The binder covers the β-strands of its target, their connecting loops and part of a neighboring helical region. The target is the N-terminal domain-containing protein of the ATP synthase F1 delta/epsilon subunit from flowering plants (Mesangiospermae). The binder is a 70-residue miniprotein that meets it with a strand and two helices.

Target sequence: MQILLVDMVIVPATTGQMGVLPGHVATIAELKPGVLSVHEGNDVTKYFVSSGFAFIHGNSVADIVAVEAVPVDRIDVNLVQKGLQDFTQKLNSASTDLEKAEAQIGVDVHSALNSALTG

Starting binder: NSPERRLVRITKPNEGFPKYAKERMKEFLKENPSDDFDKLVRIIDEALDRFEKRKSLLAEIFDVLLRKNQ

Folding the sequences together gives this model.
Amino acid sequence: MQILLVDMVIVPATTGQMGVLPGHVATIAELKPGVLSVHEGNDVTKYFVSSGFAFIHGNSVADIVAVEAVPVDRIDVNLVQKGLQDFTQKLNSASTDLEKAEAQIGVDVHSALNSALTG
Amino acid sequence: NSPERRLVRITKPNEGFPKYAKERMKEFLKENPSDDFDKLVRIIDEALDRFEKRKSLLAEIFDVLLRKNQ
């Protein structure tokens, strides 16, 4: 758990990237795999989150609860690119609904990471 | 002076992710009452079930991607 005092957080909501500033209206957002950006003055810290929720309280607190949340700089880009290839192949060859769903999750996670790391 | 900053809490619960997320939802709804409370709870419970079913896959993916002492 990290507690940060920030100027802004950008969350990867299922509806699109959402910038959360002080005074943002209260909302609940479901998170998709993607980059969460934390702005503290001139410093930007990037986290990758996979699945979870953002509970955005009026102008006081934003609770980000995720299954996976890791600093982006801890992630090996070469392994991301290999994993994207591997999971894409798994998706193309999947035969059951469970196999398809799991392969799709792998593709979505690796694709979002690849974009964040090569962008 | 208005606040120019927001507190952000980022949590990856190791165990009890659905329970932790539900407690955060309940806290949110106390501060932001909704006529659709029961509907919101069901929607979030269904999402949490999907997340829990994929938890082991995600853990395996990130175990590969996160090299210790790299």
């Amino acid at each position: 758990m990290q507690i940060l005092l920030v100027d802004m957080v950008i969350v990867p909501a299922t509806t699109g990237q959402m910038g959360v500033l002080p005074g943002h209206v209260a909302t609940i957002a479901e998170l998709k795999p993607g980059v969460l950006s934390v702005h503290e003055g001139n410093d930007v810290t990037k986290y990758f989150v996979s699945s979870g929720f953002a509970f955005i309280h009026g102008n006081s607190v934003a609770d980000i609860v995720a299954v996976e949340a890791v600093p982006v700089d801890r992630i090996d880009v070469n392994l991301v690119q290999k994993g994207l290839q591997d999971f894409t192949q798994k998706l193309n060859s999947a035969s059951t609904d469970l196999e398809k769903a799991e392969a799709q999750i792998g593709v979505d996670v690796h694709s979002a990471l690849n974009s964040a790391l090569t962008g | 002076n208005s606040p120019e900053r927001r507190l952000v809490r980022i949590t990856k619960p190791n165990e009890g992710f659905p329970k932790y997320a539900k407690e955060r939802m309940k806290e949110f709804l106390k501060e932001n009452p909704s006529d659709d409370f029961d509907k919101l709870v069901r929607i979030i419970d269904e999402a949490l079930d999907r997340f829990e079913k994929r938890k082991s896959l995600l853990a395996e993916i990130f175990d590969v991607l996160l090299r210790k002492n790299q």

All structures and binding effects here are inferred by computation, not observed. Each mutant is built on the running best and compared with it.

## Mutant 1

What happens when the starting binder takes P3V in its opening loop, I10Y in its strand and L65N in its second helix? Predicted binding is reduced. V3 gains a backbone hydrogen bond to target V6, but binder R6 loses its own. Y10 gives up isoleucine's packing against target Y47 and I64, and polar N65 trades packing on target L79 and H110 for hydrogen bonds. The lost nonpolar contact may outweigh the gains.

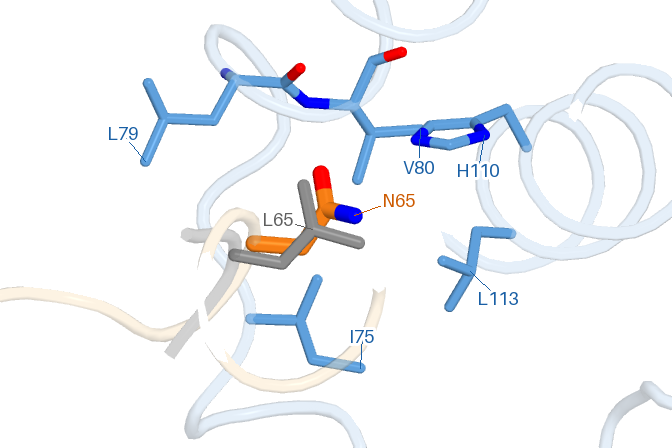
L65N near target L79, V80 and H110, with the old side chain gray, the new one orange and target residues blue. Each close-up shows one of several predicted models, with close polar atoms joined by dashes; some don't hold up in repeat predictions, and the text doesn't count them.

## Mutant 2

What about K12Q in the strand, with F51Y in the second helix? Predicted binding is essentially unchanged. Neutral Q12 replaces a salt bridge to target E68 with hydrogen bonds to E68 and the A69 backbone. Y51 leaves the patch around target F53 for V67. These exchanges may balance.

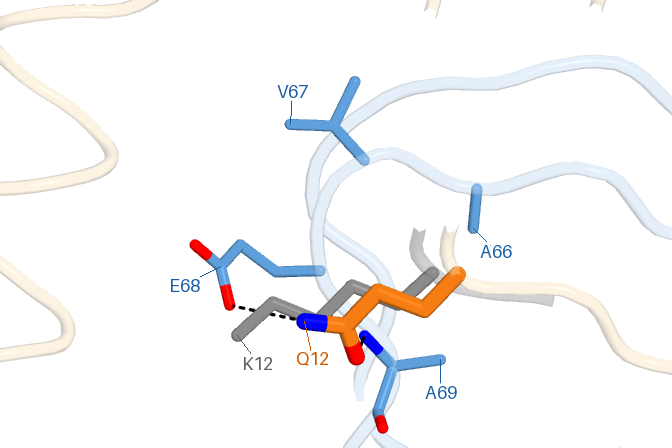
K12Q beside target V67, E68 and A69.

## Mutant 3

How does the binder fare with R54E and L58F in the second helix and L66E just beyond it? Predicted binding stays about level. E54 hydrogen-bonds to target S51, the larger F58 reaches target P33, I105 and V109, and E66 forms a salt bridge with target R74. The contacts do not explain why these additions bring no gain.

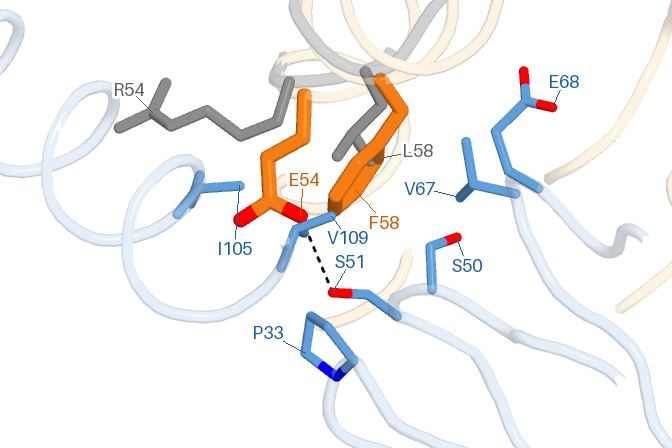
L58F and R54E among target P33, S51, I105 and V109.

## Mutant 4

What follows from P3L in the opening loop and R6I in the strand? The pair is predicted to strengthen binding, and this mutant becomes the running best. L3 makes no lasting contact. I6 gives up arginine's hydrogen bonds to the target backbone but keeps the strand pairing with target V6, and now packs against target V6, M8, P22 and A62 as well as V20. A branched hydrocarbon plausibly suits this nonpolar patch, although neither substitution is tested alone.

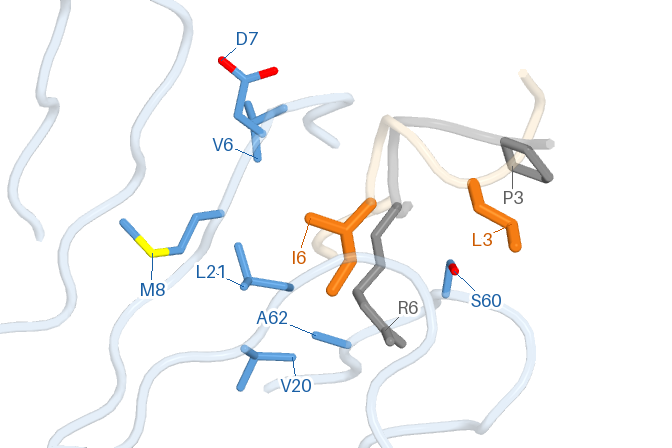
R6I and P3L, with target V6, M8, V20 and A62.

## Mutant 5

Where do F28R in the first helix, L65M in the second and the adjacent L66F lead? They are predicted to weaken binding greatly. Binder F28 lies across target A26, I28, F55 and H57; arginine hydrogen-bonds to the A26 backbone but abandons F55 and H57. M65 loses target L79, H110 and the backbone bond to D76, while F66 moves from target R74 to V70. Disturbing two separate patches may explain the large drop.

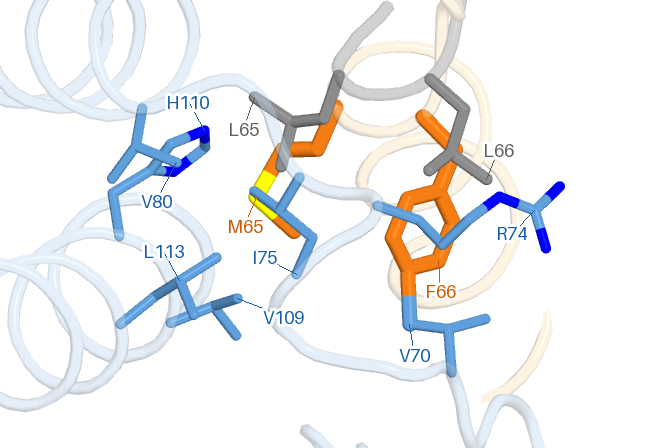
L65M and L66F near target V70, R74, V80 and L113.

## Mutant 6

What do aromatic rings do at strand position 6 and second-helix position 50, as I6F and R50Y? This combination is computed to be unfavorable. F6 touches more of the target than isoleucine, adding D7, V9 and L21. However, Y50 forfeits the salt bridge to target E30, and binder R24 loses its bridge to target D63. More contact need not mean a better fit.

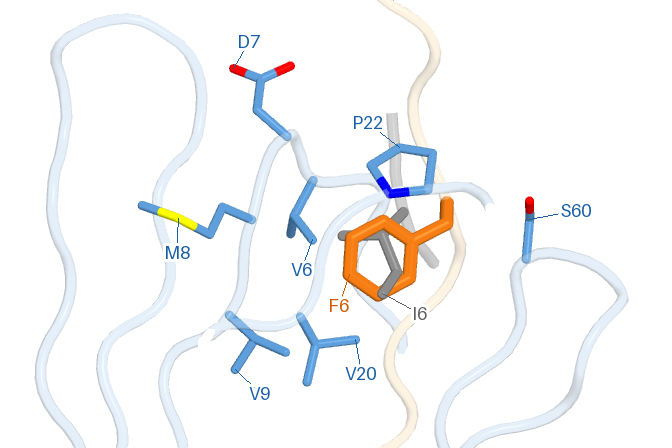
I6F beside target V6, M8, V9, V20 and P22.

## Mutant 7

What is the effect of R24S in the first helix and I61E in the second? Together they are predicted to impair binding. S24 still touches target F55 but cannot form a salt bridge with target D63. E61 stays against target F87 and H110, placing a carboxylate where a hydrocarbon sat. Partly burying that charge is a likely cost.

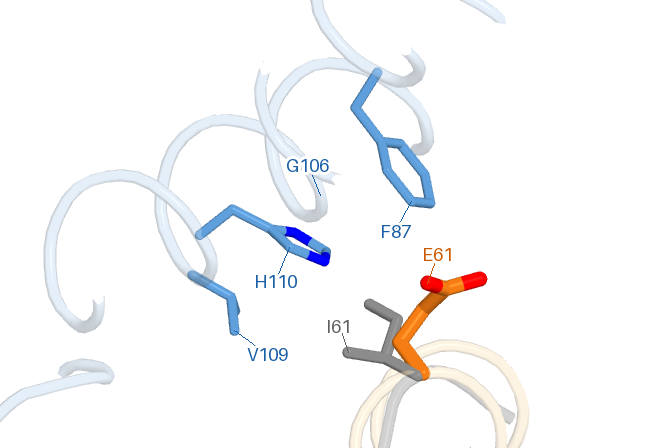
I61E facing target F87 and H110.

## Mutant 8

Suppose the binder takes E4T in the opening loop, I10Y in the strand and A47W in the second helix: what then? Predicted binding is sharply reduced. Position 4 only grazes the target either way. Y10 loses target Y47 and reaches A66 and A69, while binder T11 loses its backbone bond to target A66. W47 adds target G52 to its contact with F53. Either bulky ring could be disturbing the strand pairing.

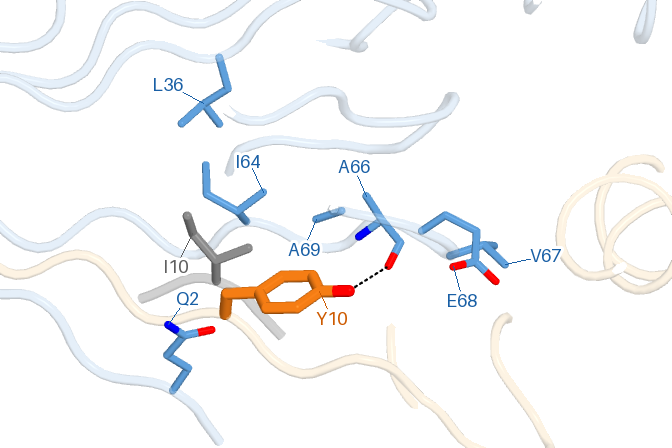
I10Y near target I64, A66 and A69.

## Mutant 9

How do F17I in the first helix and F62N in the second compare with the running best? They are computed to be strongly unfavorable. I17 retains contact with target V65, A66 and V67. N62 hydrogen-bonds to target S50 but loses the phenylalanine's packing on target F48, V70, V109 and L113. A small amide cannot fill that hydrophobic site, making F62N the likelier cause.

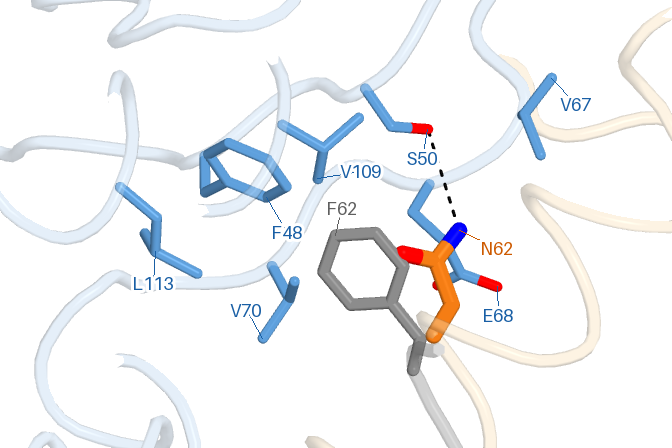
F62N among target F48, S50, V70, V109 and L113.

## Mutant 10

What comes of two strand substitutions, I10Q and P13W? Predicted binding hardly changes, although the binder shifts on the target. Q10 leaves target Y47 and I64 for E68 and a hydrogen bond to the A69 backbone. W13 rests on target V67 instead of V65, and binder L3 gains backbone bonds to target L5 and V6. Isoleucine at position 10 thus seems dispensable in this altered arrangement.

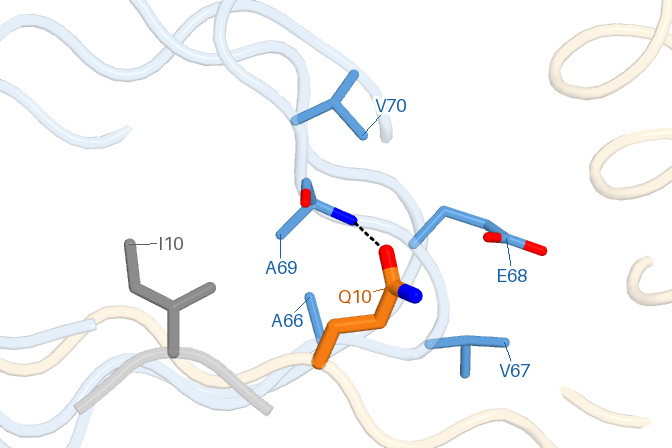
I10Q near target E68 and A69, with the old binder laid onto the new pose.

## Mutant 11

Where does P13M in the strand, paired with L58K in the second helix, leave the design? Predicted binding is reduced. Unlike proline, M13 has a backbone NH, and it bonds to target A66. K58 exchanges packing on target V67 for contact with I105 and a hydrogen bond to S51, while binder F51 loses target E30, G52 and F53. A charge on this helix face may unsettle nearby packing.

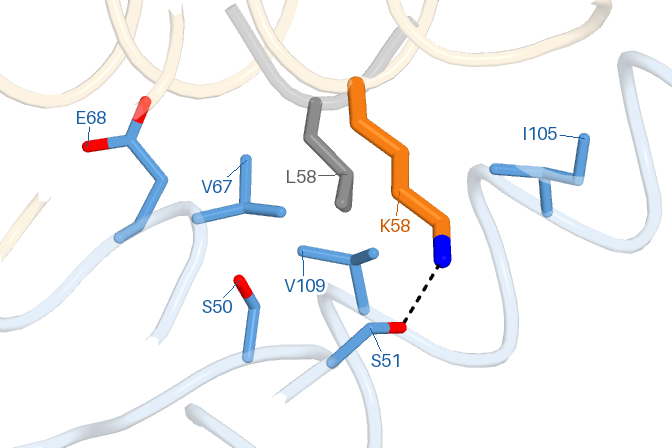
L58K near target S51, V67 and I105.

## Mutant 12

What of L7M in the strand and A21V in the first helix? Predicted binding is about the same. M7 preserves the backbone bonds to target S60 and A62 and packing on I3 and V61, though it loses target L5. The slightly larger V21 reaches target F53. Both substitutions are conservative, consistent with the similar result.

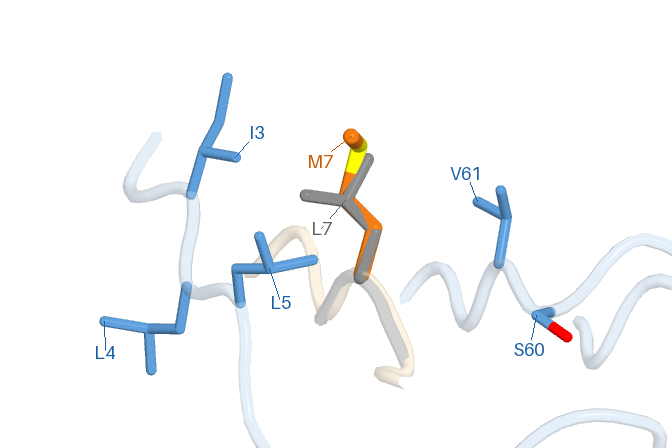
L7M beside target I3, L5, S60 and V61.

## Mutant 13

What does isoleucine do in the opening loop and the strand, as L3I and T11I? It leaves predicted binding roughly unchanged. Position 3 still has no stable partner. I11, β-branched like threonine, keeps the backbone bonds to target I64 and A66 and adds packing on target M1, D63 and V65. Losses at binder E31 and F51 may offset this.

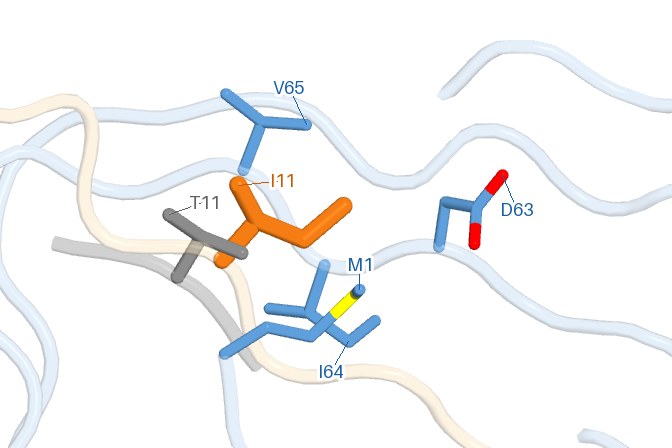
T11I near target M1, D63, I64 and V65.

## Mutant 14

How do the smaller side chains of R24A in the first helix and F51I in the second perform? Predicted binding holds steady. A24 loses the salt bridge to target D63, and I51 keeps target S51 and F53 while releasing E30 and G52. The bridge appears expendable, which points toward I61E as the trouble in mutant 7.

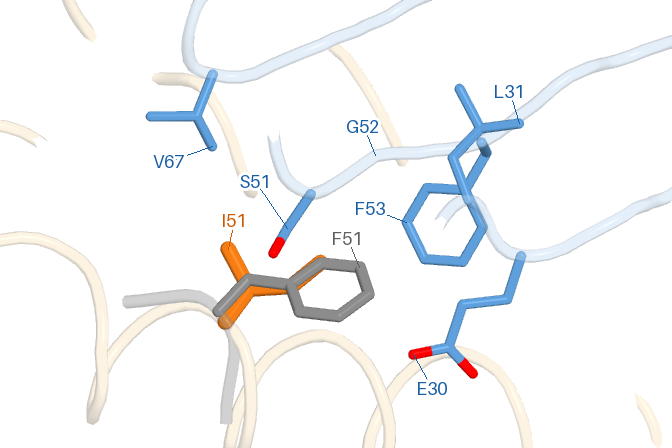
F51I near target E30, S51, G52 and F53.

## Mutant 15

And the larger side chains of V8L in the strand and I43F in the second helix? Predicted binding is improved, so both pass into the running best. L8 keeps its backbone bond to target L4 and extends its packing from target V9 to L4, V38 and A62. Binder I43 has no lasting contact, whereas F43 reaches target I28, A29 and E30. Either or both may help by filling unused space.

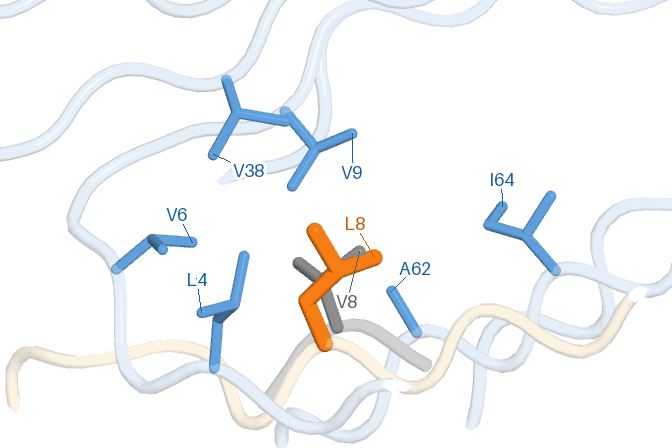
V8L among target L4, V9, V38 and A62.

## Mutant 16

What results from L7Y and R9E in the strand, plus I61N in the second helix? The set is predicted to weaken binding. Y7 keeps leucine's contacts. E9 turns a salt bridge with target D63 into a close approach of negative charges, and the polar N61 loses target F87. Repulsion and lost packing are both plausible costs.

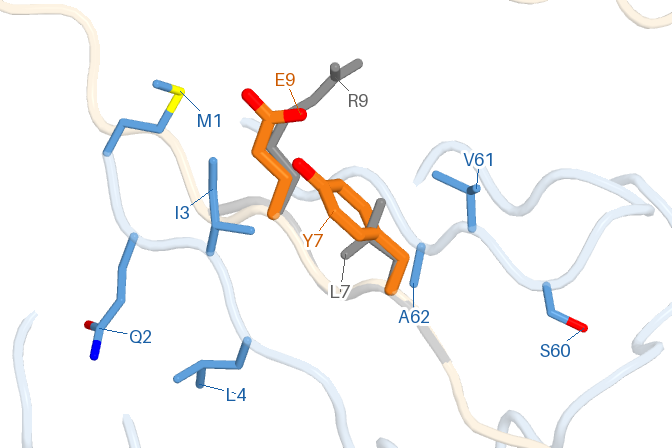
R9E and L7Y along target M1, I3, V61 and A62.

## Mutant 17

What happens with I6V and L8F in the strand and F43M in the second helix? These substitutions are computed to be unfavorable. The shorter V6 loses packing on target V6, M8, V9 and V20. F8 reaches further, to target L36, Y47 and I64, but M43 keeps only target I28. The ring at position 8 apparently cannot compensate for the smaller residues, and may itself crowd the site.

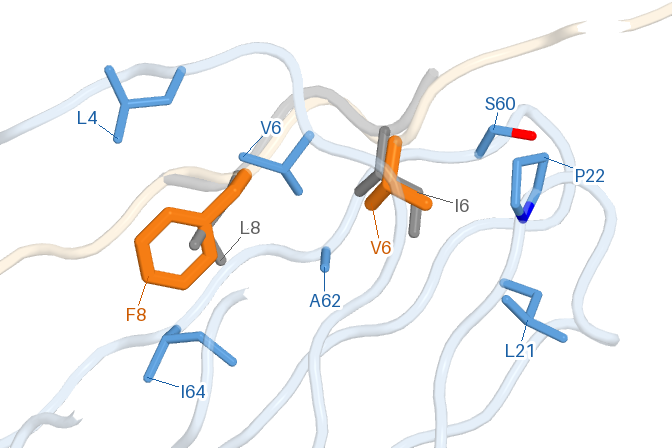
L8F and I6V with target L4, V6, L21, P22 and I64.

## Mutant 18

What do K12R and P13Q at the strand's end do alongside F51I in the second helix? They are predicted to improve binding, and all three join the running best. R12 maintains the salt bridge to target E68. Q13 gains a backbone bond to target A66, and binder N14 now engages target V67 and E68. I51 packs on target S51 and F53, where F51 had shifted to V67. Longer strand pairing may help, but M13 makes the same bond in mutant 11, so that bond alone guarantees nothing.

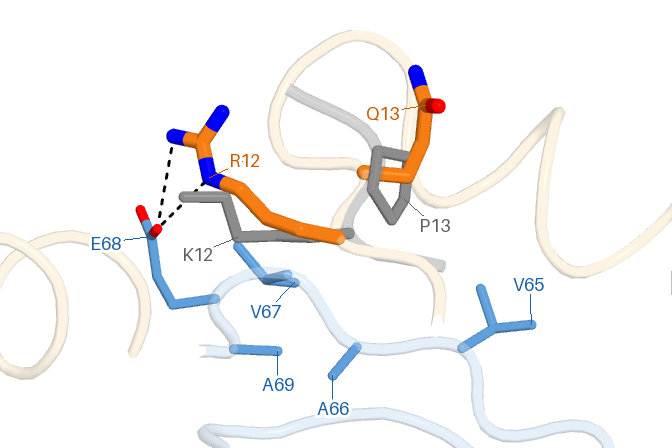
K12R and P13Q beside target A66, V67 and E68.

## Mutant 19

What is the effect of L7E in the strand with R24A and E31D in the first helix? Predicted binding is little changed. E7 keeps the backbone bonds and packing on target I3 and V61. Binder positions 24 and 9 both lose their salt bridges to target D63, and the shorter D31 loses its hydrogen bond to target H57. These polar contacts seem to contribute little.

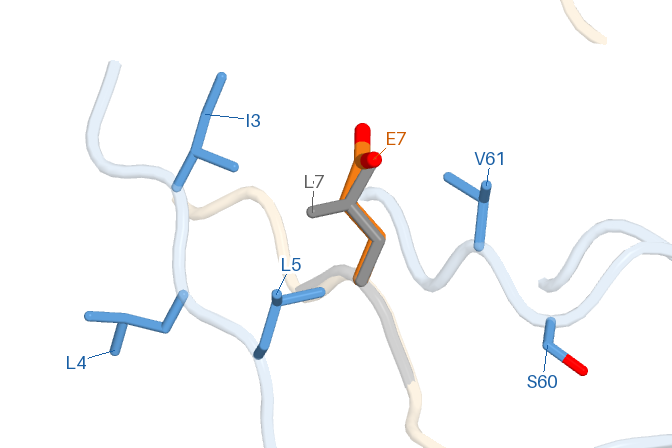
L7E beside target I3, S60 and V61.

## What the target asks of a binder

The overall best is mutant 18, carrying P3L, R6I, V8L, K12R, P13Q, I43F and F51I. Its interface is confidently modelled, and its predicted binding is greatly improved over the start.

Final binder: NSLERILLRITRQNEGFPKYAKERMKEFLKENPSDDFDKLVRFIDEALDRIEKRKSLLAEIFDVLLRKNQ

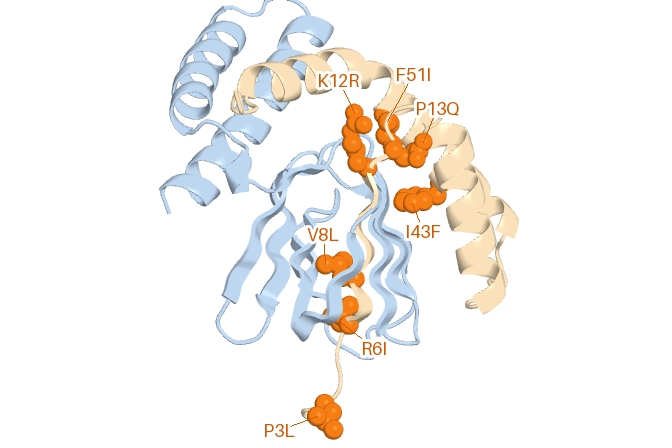
The final complex, with the target pale blue, the binder pale orange and side chains that differ from the start as orange spheres.

The predictions favor a binder strand paired by backbone hydrogen bonds with target Q2, L4 and V6 on one side and S60, A62, I64 and A66 on the other. Medium-sized aliphatic residues suit binder positions 6, 8 and 10; every mutant introducing an aromatic there fares worse. Arginine at 12 complements target E68, and glutamine at 13 extends the pairing.

On the helices, the predictions favor F28 over target I28 and F55, F43 near target I28 and F53, and hydrophobic I61, F62 and L65 against the region around target F48, F87 and H110. Binder positions 7, 24 and 51 appear more tolerant. The changes to avoid are polar or charged residues at binder positions 28, 61, 62 and 65, lysine at 58, and probably an acid at 9 beside target D63. Because substitutions are always tested in groups, each of these preferences remains an inference.